Shaping a minibinder against a bacterial succinyltransferase

The target is the dihydrolipoyllysine-residue succinyltransferase component of the 2-oxoglutarate dehydrogenase complex, from an unclassified Lentisphaerota bacterium. The sequence used here may cover only part of the protein.

Target sequence: MTPITIPQLDANVVDVTVTRWHKRPGDTVKAGEGLAELTTDKAVYELEAPADGTLLAVYAAEKSVVPTGFTVGVIGQPGEVDTDSAAVNEAQTAAYRGAAEPATPADAEPARDRGTRIRATPRARRLALEKGLDLARIQAETGAAVIDETVLAPYLGETR

The site combines strands, their connecting loops and a neighbouring helix. Facing it is a 64-residue minibinder, which makes contact through its first and third helices.

Starting binder: SLYIAEKFRAALQEGYRLVRRKDTEKAKIMIEYLEEITREAKDASELYLRYFIQNIEWMREDLQ

A model of the two together, with the target as the first chain:
């Protein structure tokens, strides 16, 4: 199964608008075939199929704005299951929104405790837990888009 | 959230599989499940809600 990901189109482009889908779920596609029109503030691009197969699902509606790195669909064989795109999309959306509160569904858990409210790598989260560091405070103080071990380093040395 | 997005994605792929196989009764059940997930996620971002709704509409059209 092959994810269809919004590429880095230009050094300064951080999002795109999915202007139009040329294909729908169920359609057969070939590598290099145009799947969708993408629009930035600078230009219009064609999103091309990365592989041959069937368009199994589309994760971004027409007219929606998505960040670079977002998975907008998957190509594969009928019956294949995409296990990774939801996590990738959540991470990309959270990173794109910056410090803004992530969209919180009305599910059973407090949204802030569902594991990814502050943008941080898994290693950084584990390290912060071990050292008792407050990722929310560190994110606010540093302004980091994603907290990693490098962002945490000054805080590790403060007590020692 | 990741949980709601994962639920929708998995159900969506199964729904399209059922539609392609013309298993109309199971496909309708899956569409109802997808609609319930969408109602659970009404506080979700516009990005998620737009694609939830668009895919349900496409699936209903293909079931015809």
């Amino acid at each position: 199964m092959t994810p269809i990901t919004i590429p880095q189109l230009d050094a300064n482009v951080v999002d795109v608008t999915v202007t139009r889908w040329h294909k729908r779920p169920g359609d057969t596609v070939k590598a290099g075939e145009g799947l969708a029109e993408l629009t930035t503030d600078k230009a219009v691009y064609e999103l091309e199929a990365p592989a041959d197969g069937t368009l199994l699902a589309v994760y971004a509606a027409e007219k929606s704005v998505v960040p670079t790195g977002f998975t907008v669909g998957v190509i594969g064989q009928p019956g294949e299951v995409d296990t990774d795109s939801a996590a990738v999309n959540e991470a990309q959306t959270a990173a794109y929104r910056g410090a803004a509160e992530p969209a919180t569904p009305a599910d059973a858990e407090p949204a802030r405790d569902r594991g990814t409210r502050i943008r941080a790598t898994p290693r950084a989260r584990r390290l912060a837990l071990e050292k008792g560091l407050d990722l929310a405070r560190i994110q606010a103080e540093t302004g980091a888009a994603v907290i990693d071990e490098t962002v945490l380093a000054p805080y590790l040395g403060e007590t020692r | 959230s990741l949980y709601i997005a994962e639920k929708f994605r998995a159900a969506l792929q199964e729904g399209y599989r059922l539609v392609r196989r013309k298993d109309t009764e199971k496909a309708k059940i899956m569409i109802e499940y997808l609609e319930e997930i969408t109602r659970e996620a009404k506080d979700a971002s516009e990005l998620y809600l737009r694609y939830f709704i668009q895919n349900i509409e496409w699936m209903r059209e293909d079931l015809q």

All structures and binding effects described here are computed, not measured in a laboratory. Each round makes substitutions in the template, the best binder so far, and is compared with it.

Round 1 tries R9Q in the binder's first helix, where R9 packs on target Y59, D82 and T83 and hydrogen bonds to the D82 backbone. The variant is predicted to bind more tightly and becomes the template. Q9 lies against target Y59 and A86, while binder Y51 gains target A61 and binder E46 reaches target T150. A shorter, neutral side chain may let the helices settle better, outweighing the lost hydrogen bond.

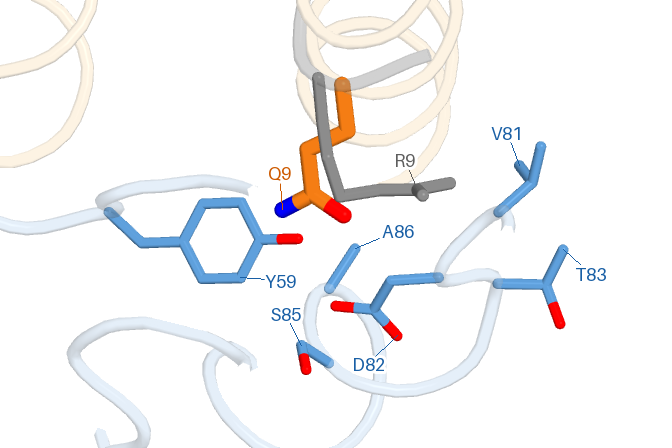
R9Q beside target Y59, D82 and A86, with the old side chain gray, the new one orange and target residues blue. Only one of the repeated predictions is pictured each time, with dashes for its possible hydrogen bonds; the text goes by what most predictions agree on, which may be fewer bonds.

Round 2 makes Q13N, one turn along. Q13 rests on target V81 and D82 and hydrogen bonds to the D82 backbone. The predicted effect is negative. N13 only grazes its neighbours, and the new Y51 and E46 contacts disappear. Asparagine keeps the amide but is one carbon shorter, so reach probably matters.

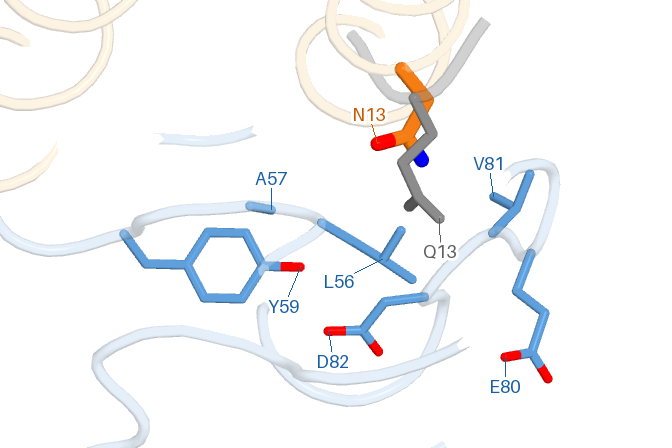
Q13N with target L56, V81 and D82.

Round 3 combines A5M/Q9M/Q54I. Binder A5 brushes target A86, Q9 touches target Y59 and A86, and Q54 lies on target A61. The variant is far less likely to bind, by the model, which cannot place it reliably. All three replacements add hydrophobic surface, but none can be blamed individually.

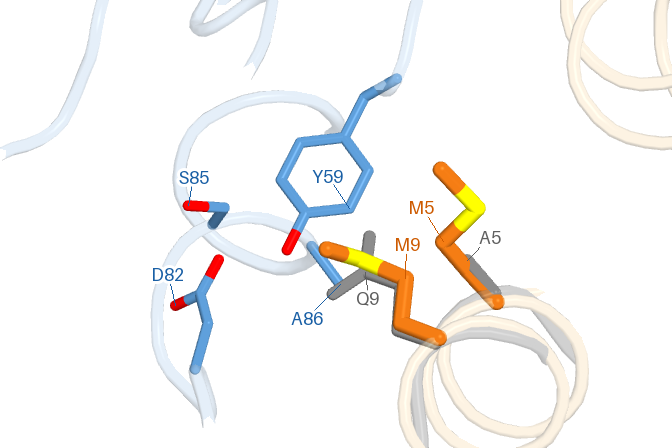
Q9M and A5M overlaid on the template's pose, near target Y59 and A86.

Round 4 tests R20K in the first helix, where the arginine packs against target P78. This is predicted to weaken binding. The binder shifts, K20 hydrogen bonds to the backbone of target G26, and binder W58 loses a backbone hydrogen bond to target R24. Since the charge is unchanged, arginine's length and flat tip may be what suits the proline.

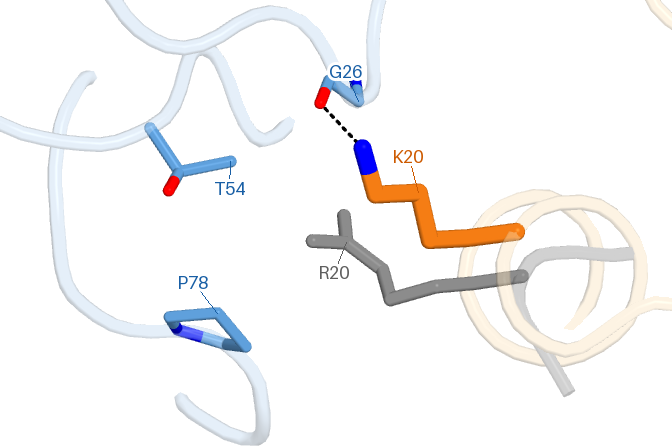
R20K with target G26 and P78.

Round 5 brings Q13M/Y51L/D62Y. Q13 holds target V81 and D82, Y51 covers target Y59, A60 and A61, and D62 forms a salt bridge with target R24. The variant comes out behind in the prediction. M13 packs on target L56 and V81 without a hydrogen bond, L51 misses A61, and Y62 trades the salt bridge for a hydrogen bond to the target P25 backbone. Any of these losses could contribute.

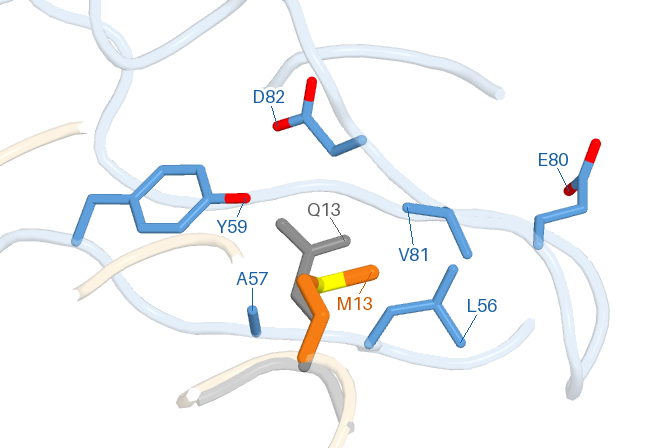
Q13M near target L56, V81 and D82, with the old binder overlaid on the new pose.

Round 6 applies E46P/R50E/Y51E to the third helix. E46 touches target T150, R50 hydrogen bonds to the target K63 backbone, and Y51 spans target Y59 to A61. The predicted effect is strongly negative, and no dependable pose emerges. Proline may disturb the helix, and glutamate is an unlikely match for a tyrosine and two alanines, though the effects cannot be separated.

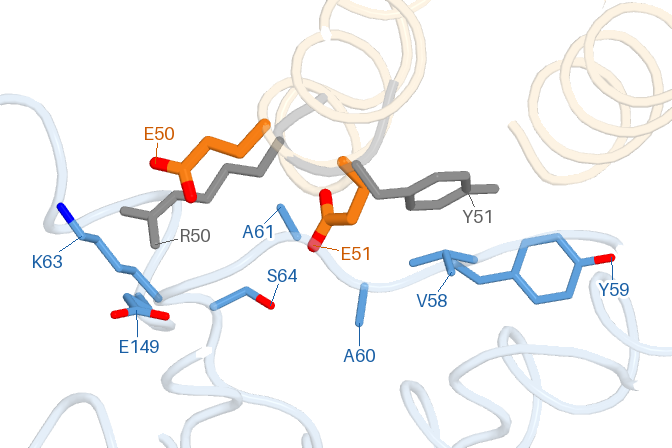
Y51E and R50E overlaid on the template's pose, near target Y59, A61 and K63.

Round 7 tries A5R/Y51H/E61S. A5 sits just within reach of target A86, Y51 lies across target Y59 to A61, and E61 pairs with target R24. This design is predicted to bind more weakly. R5 gains a salt bridge to target E90, but S61 loses the one to R24 and H51 misses A61. The pose also moves, taking binder L2 off target A86 and A87. The new ion pair apparently cannot repay these losses.

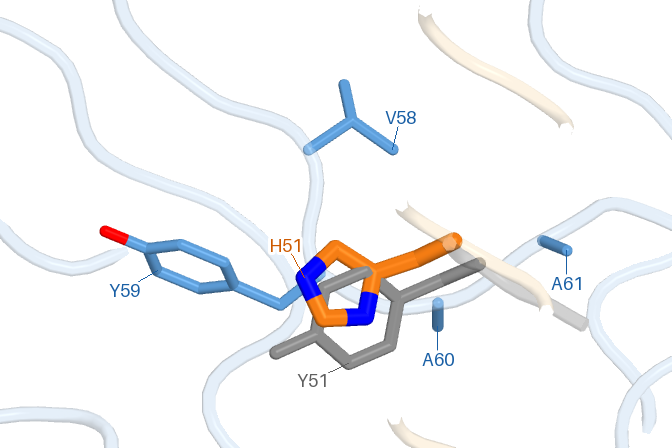
Y51H with target Y59, A60 and A61.

Round 8 makes E46N/Y51F/E61I, replacing the residues that meet target T150, the Y59 to A61 stretch and R24, respectively. It falls far behind in the prediction, with the binder's placement uncertain. Phenylalanine keeps the ring, but with two acidic side chains also gone, this does not show that the tyrosine hydroxyl is needed.

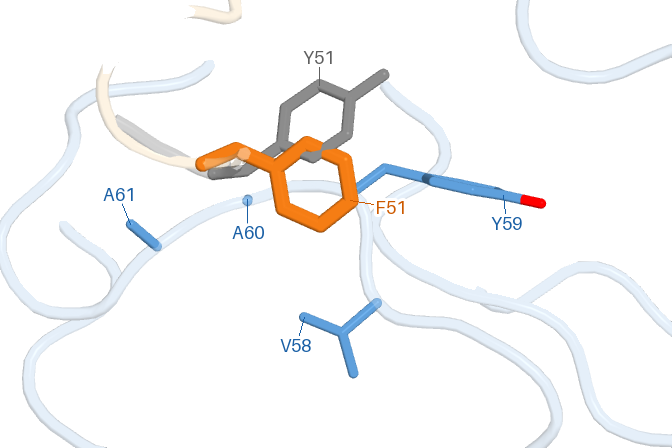
Y51F overlaid on the template's pose, beside target Y59, A60 and A61.

Round 9 tests E46Q/Y48W/D62Q. E46 rests on target T150, Y48 hydrogen bonds to target E90, and D62 pairs with target R24. Together the substitutions are predicted to weaken binding greatly, and the model settles on no trustworthy arrangement. Losing the hydroxyl at 48 or the charge at 62 is a plausible cause, but neither is tested alone.

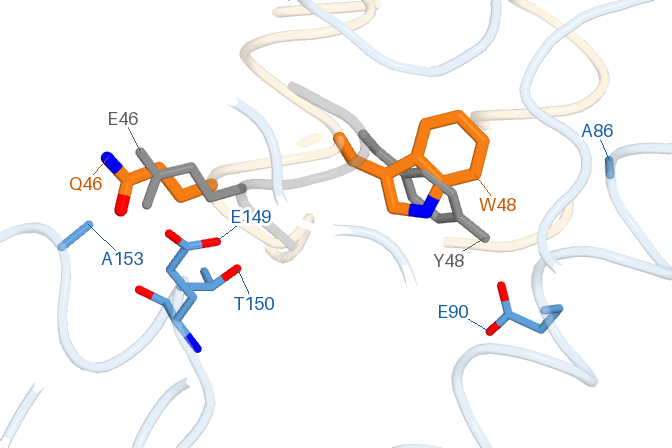
Y48W and E46Q overlaid on the template's pose, near target E90 and T150.

Round 10 introduces Q9N/K28R/R50L. Q9 packs on target Y59 and A86, K28 in the second helix has no lasting target contact, and R50 hydrogen bonds to the target K63 backbone. The variant is predicted to bind much more tightly, and all three substitutions enter the template. N9 keeps only Y59, R28 stays clear of the target, L50 skims target A61 and S64, and binder E46 leaves T150. These contacts do not explain the gain, and no single substitution can take the credit.

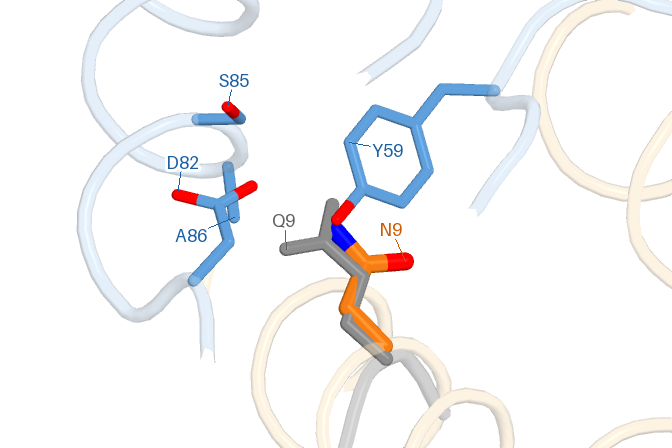
Q9N with target Y59, D82 and A86.

Round 11 tries Q13N on this new template, where Q13 packs on target V81 and D82 and hydrogen bonds to target Y59 and the D82 backbone. The predicted effect is negative. N13 keeps all those contacts, but the pose shifts. Perhaps the binder must move to bring the shorter amide within reach, at a cost elsewhere.

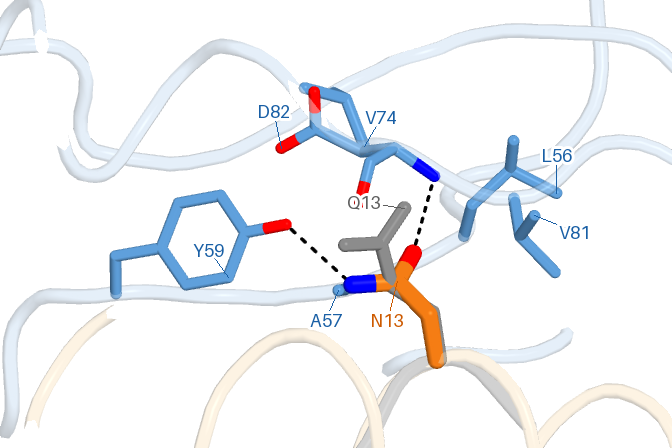
Q13N near target Y59, V81 and D82, with the old binder overlaid on the new pose.

Round 12 returns to R20K, with R20 still resting on target P78. The variant is less likely to bind, by the model. K20 leaves the proline and only brushes target G26, again suggesting that positive charge alone cannot replace arginine's packing.

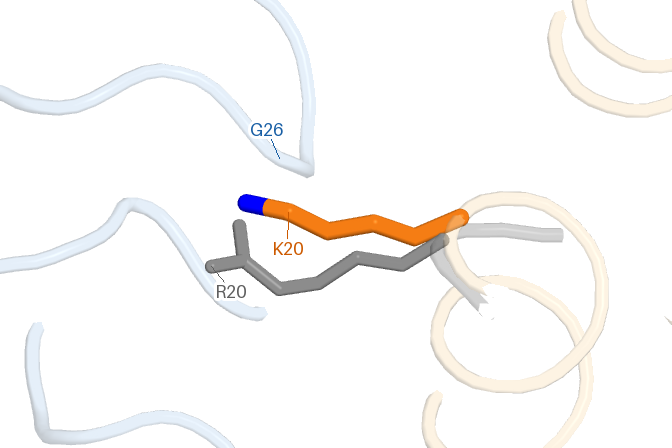
R20K near target G26, with the old binder overlaid on the new pose.

Round 13 makes L2V at the start of the first helix, where leucine covers target A86, A87 and E90. It comes out behind in the prediction. V2 keeps A86 and E90 but misses A87. Alanines offer a low, nonpolar surface, which the longer leucine probably covers better.

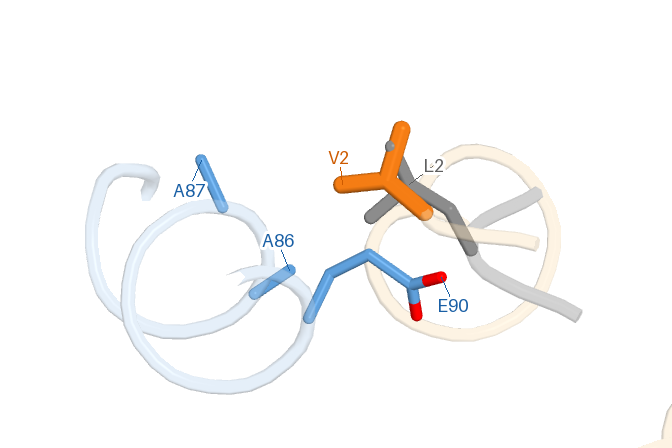
L2V with target A86, A87 and E90.

Round 14 tests A5V, at a position in only faint contact with target A86. Predicted binding is essentially unchanged, and the template keeps its alanine. V5 now packs on A86, and binder Y48 gains a hydrogen bond to target T93. There seems to be room for valine, but little reward.

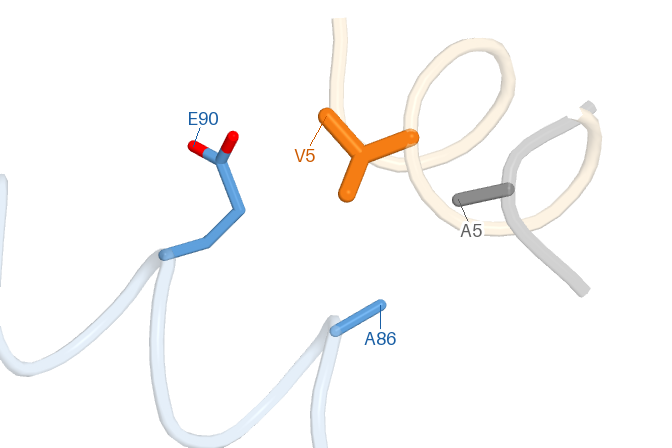
A5V with target A86 and E90.

Round 15 combines E6G/R20K/F52M. E6 packs on target A86, R20 on target P78, and F52 has no persistent target contact. The design is predicted to bind far more weakly. In a shifted pose, G6 hardly reaches A86, K20 turns to the target G26 backbone, M52 stays off the target, and binder Y51 loses target A61. R20K alone costs less, so the others probably add to the damage, perhaps by loosening the binder's fold.

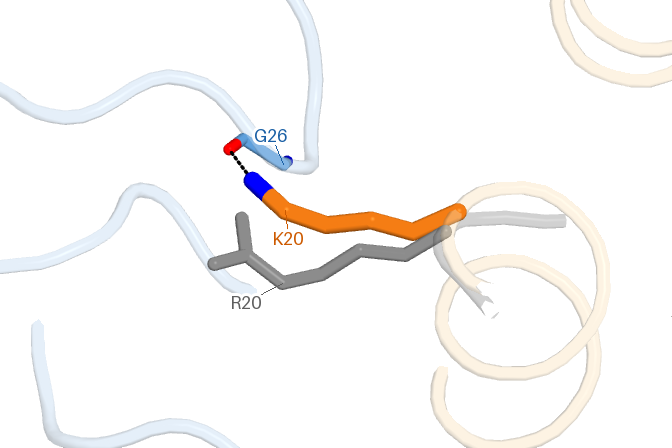
R20K near target G26, with the old binder overlaid on the new pose.

Round 16 tries N55K in the third helix, where N55 hydrogen bonds to the backbone of target V58. The predicted effect is sharply negative, leaving no reliable pose. A compact amide can both donate and accept hydrogen bonds at a strand edge, whereas lysine only donates and is probably too long for this spot.

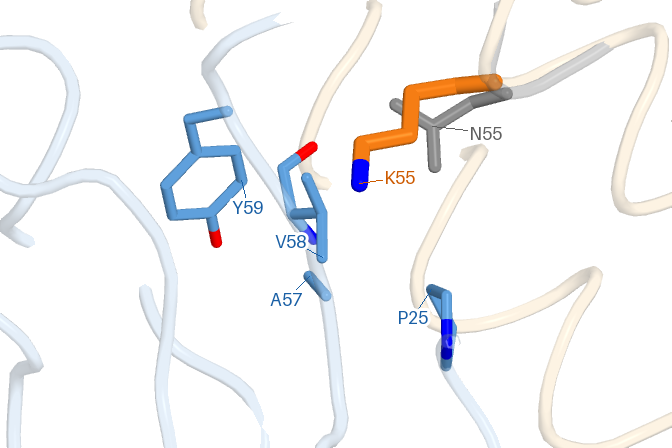
N55K overlaid on the template's pose, beside target A57, V58 and Y59.

Round 17 brings R17Q/E46D/N55S. R17 grazes target G79, E46 no longer holds the target, and N55 bonds to the target V58 backbone. The variant lands far behind in the prediction. The pose shifts, Q17 packs on G79, D46 stays unengaged, and S55 loses the hydrogen bond. Serine may be too short, which fits a need for asparagine here, though the other substitutions could contribute.

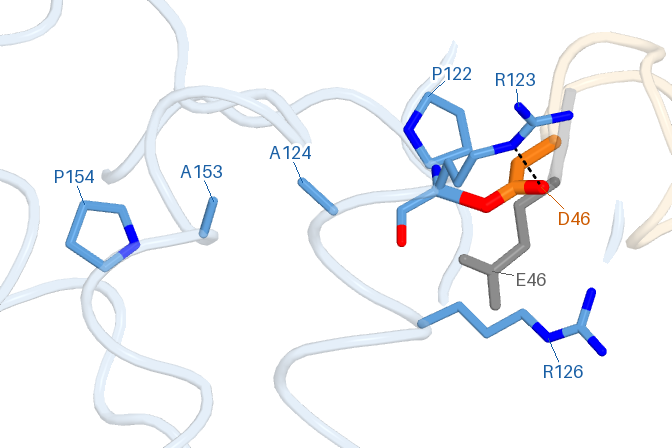
E46D with target R123, R126 and A153.

Round 18 makes Q13N/R17L/E36Q. Q13 engages target Y59, V81 and D82, R17 lightly touches target G79, and E36 in the second helix has no stable target contact. The set is predicted to weaken binding. As the binder shifts, L17 packs on G79 and Q36 stays off the target, while N13 keeps Y59 and V81 but loses D82. Q13N is unfavorable alone and could account for the result.

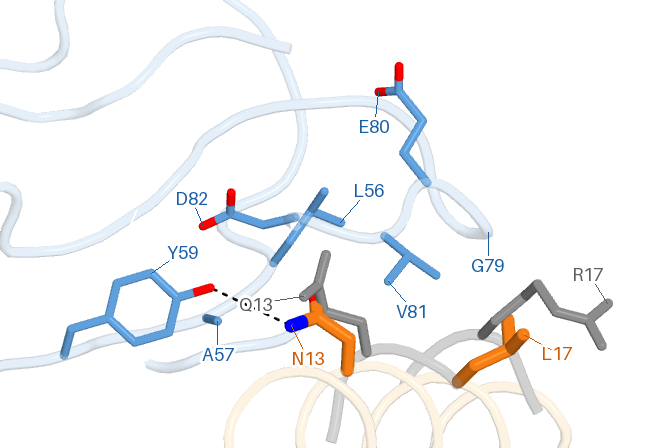
Q13N and R17L with target Y59, G79, V81 and D82.

Round 19 tests W58Y in the third helix, where the tryptophan packs against target W21, R24, P25 and V58. The variant is much less likely to bind, by the model. Y58 keeps R24 and P25, with a backbone hydrogen bond to R24, but misses W21 and V58. The pose shifts and binder Y51 loses target A61. One ring apparently cannot fill the space that tryptophan's two occupy.

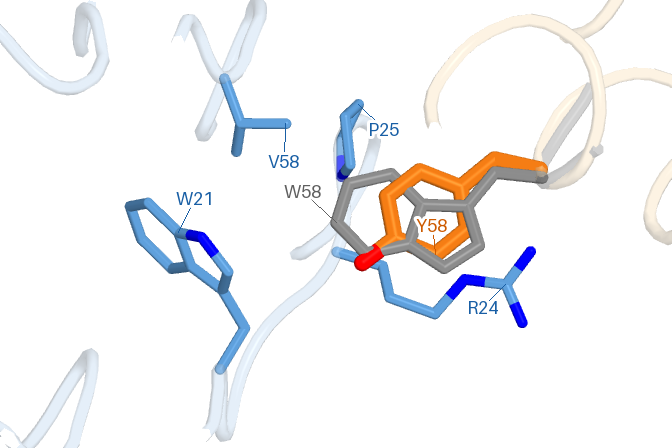
W58Y near target W21, R24, P25 and V58, with the old binder overlaid on the new pose.

The best design overall is the round 10 template, which differs from the start by R9N/K28R/R50L. It is predicted to bind much more tightly than the starting binder, and its interface is modelled with confidence.

Final binder: SLYIAEKFNAALQEGYRLVRRKDTEKARIMIEYLEEITREAKDASELYLLYFIQNIEWMREDLQ

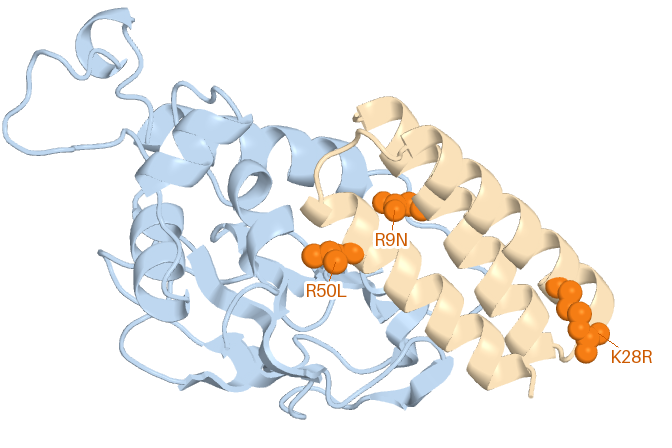
The final complex, with the target pale blue, the binder pale orange and side chains that differ from the start as orange spheres.

For this target, the predictions most strongly favor two residues in the binder's third helix: a large aromatic, W58, against target W21, R24, P25 and V58, and a compact amide, N55, at the target V58 backbone. In the first helix they favor leucine at 2 over target A86 and A87, a small neutral amide at 9 beside target Y59, glutamine at 13 reaching target D82, and arginine at 20 on target P78.

The favored design also keeps binder Y51 across target Y59 to A61, Q54 against target A61, Y48 bonded to target E90, and acidic E61 and D62 paired with target R24. The evidence for these, as for N9, R28 and L50, comes only from combined substitutions. The predictions argue against shortening the side chains at binder positions 2, 13, 20 and 58, even conservatively, against lysine at 55, and against counting on an added contact to compensate for disturbing established ones.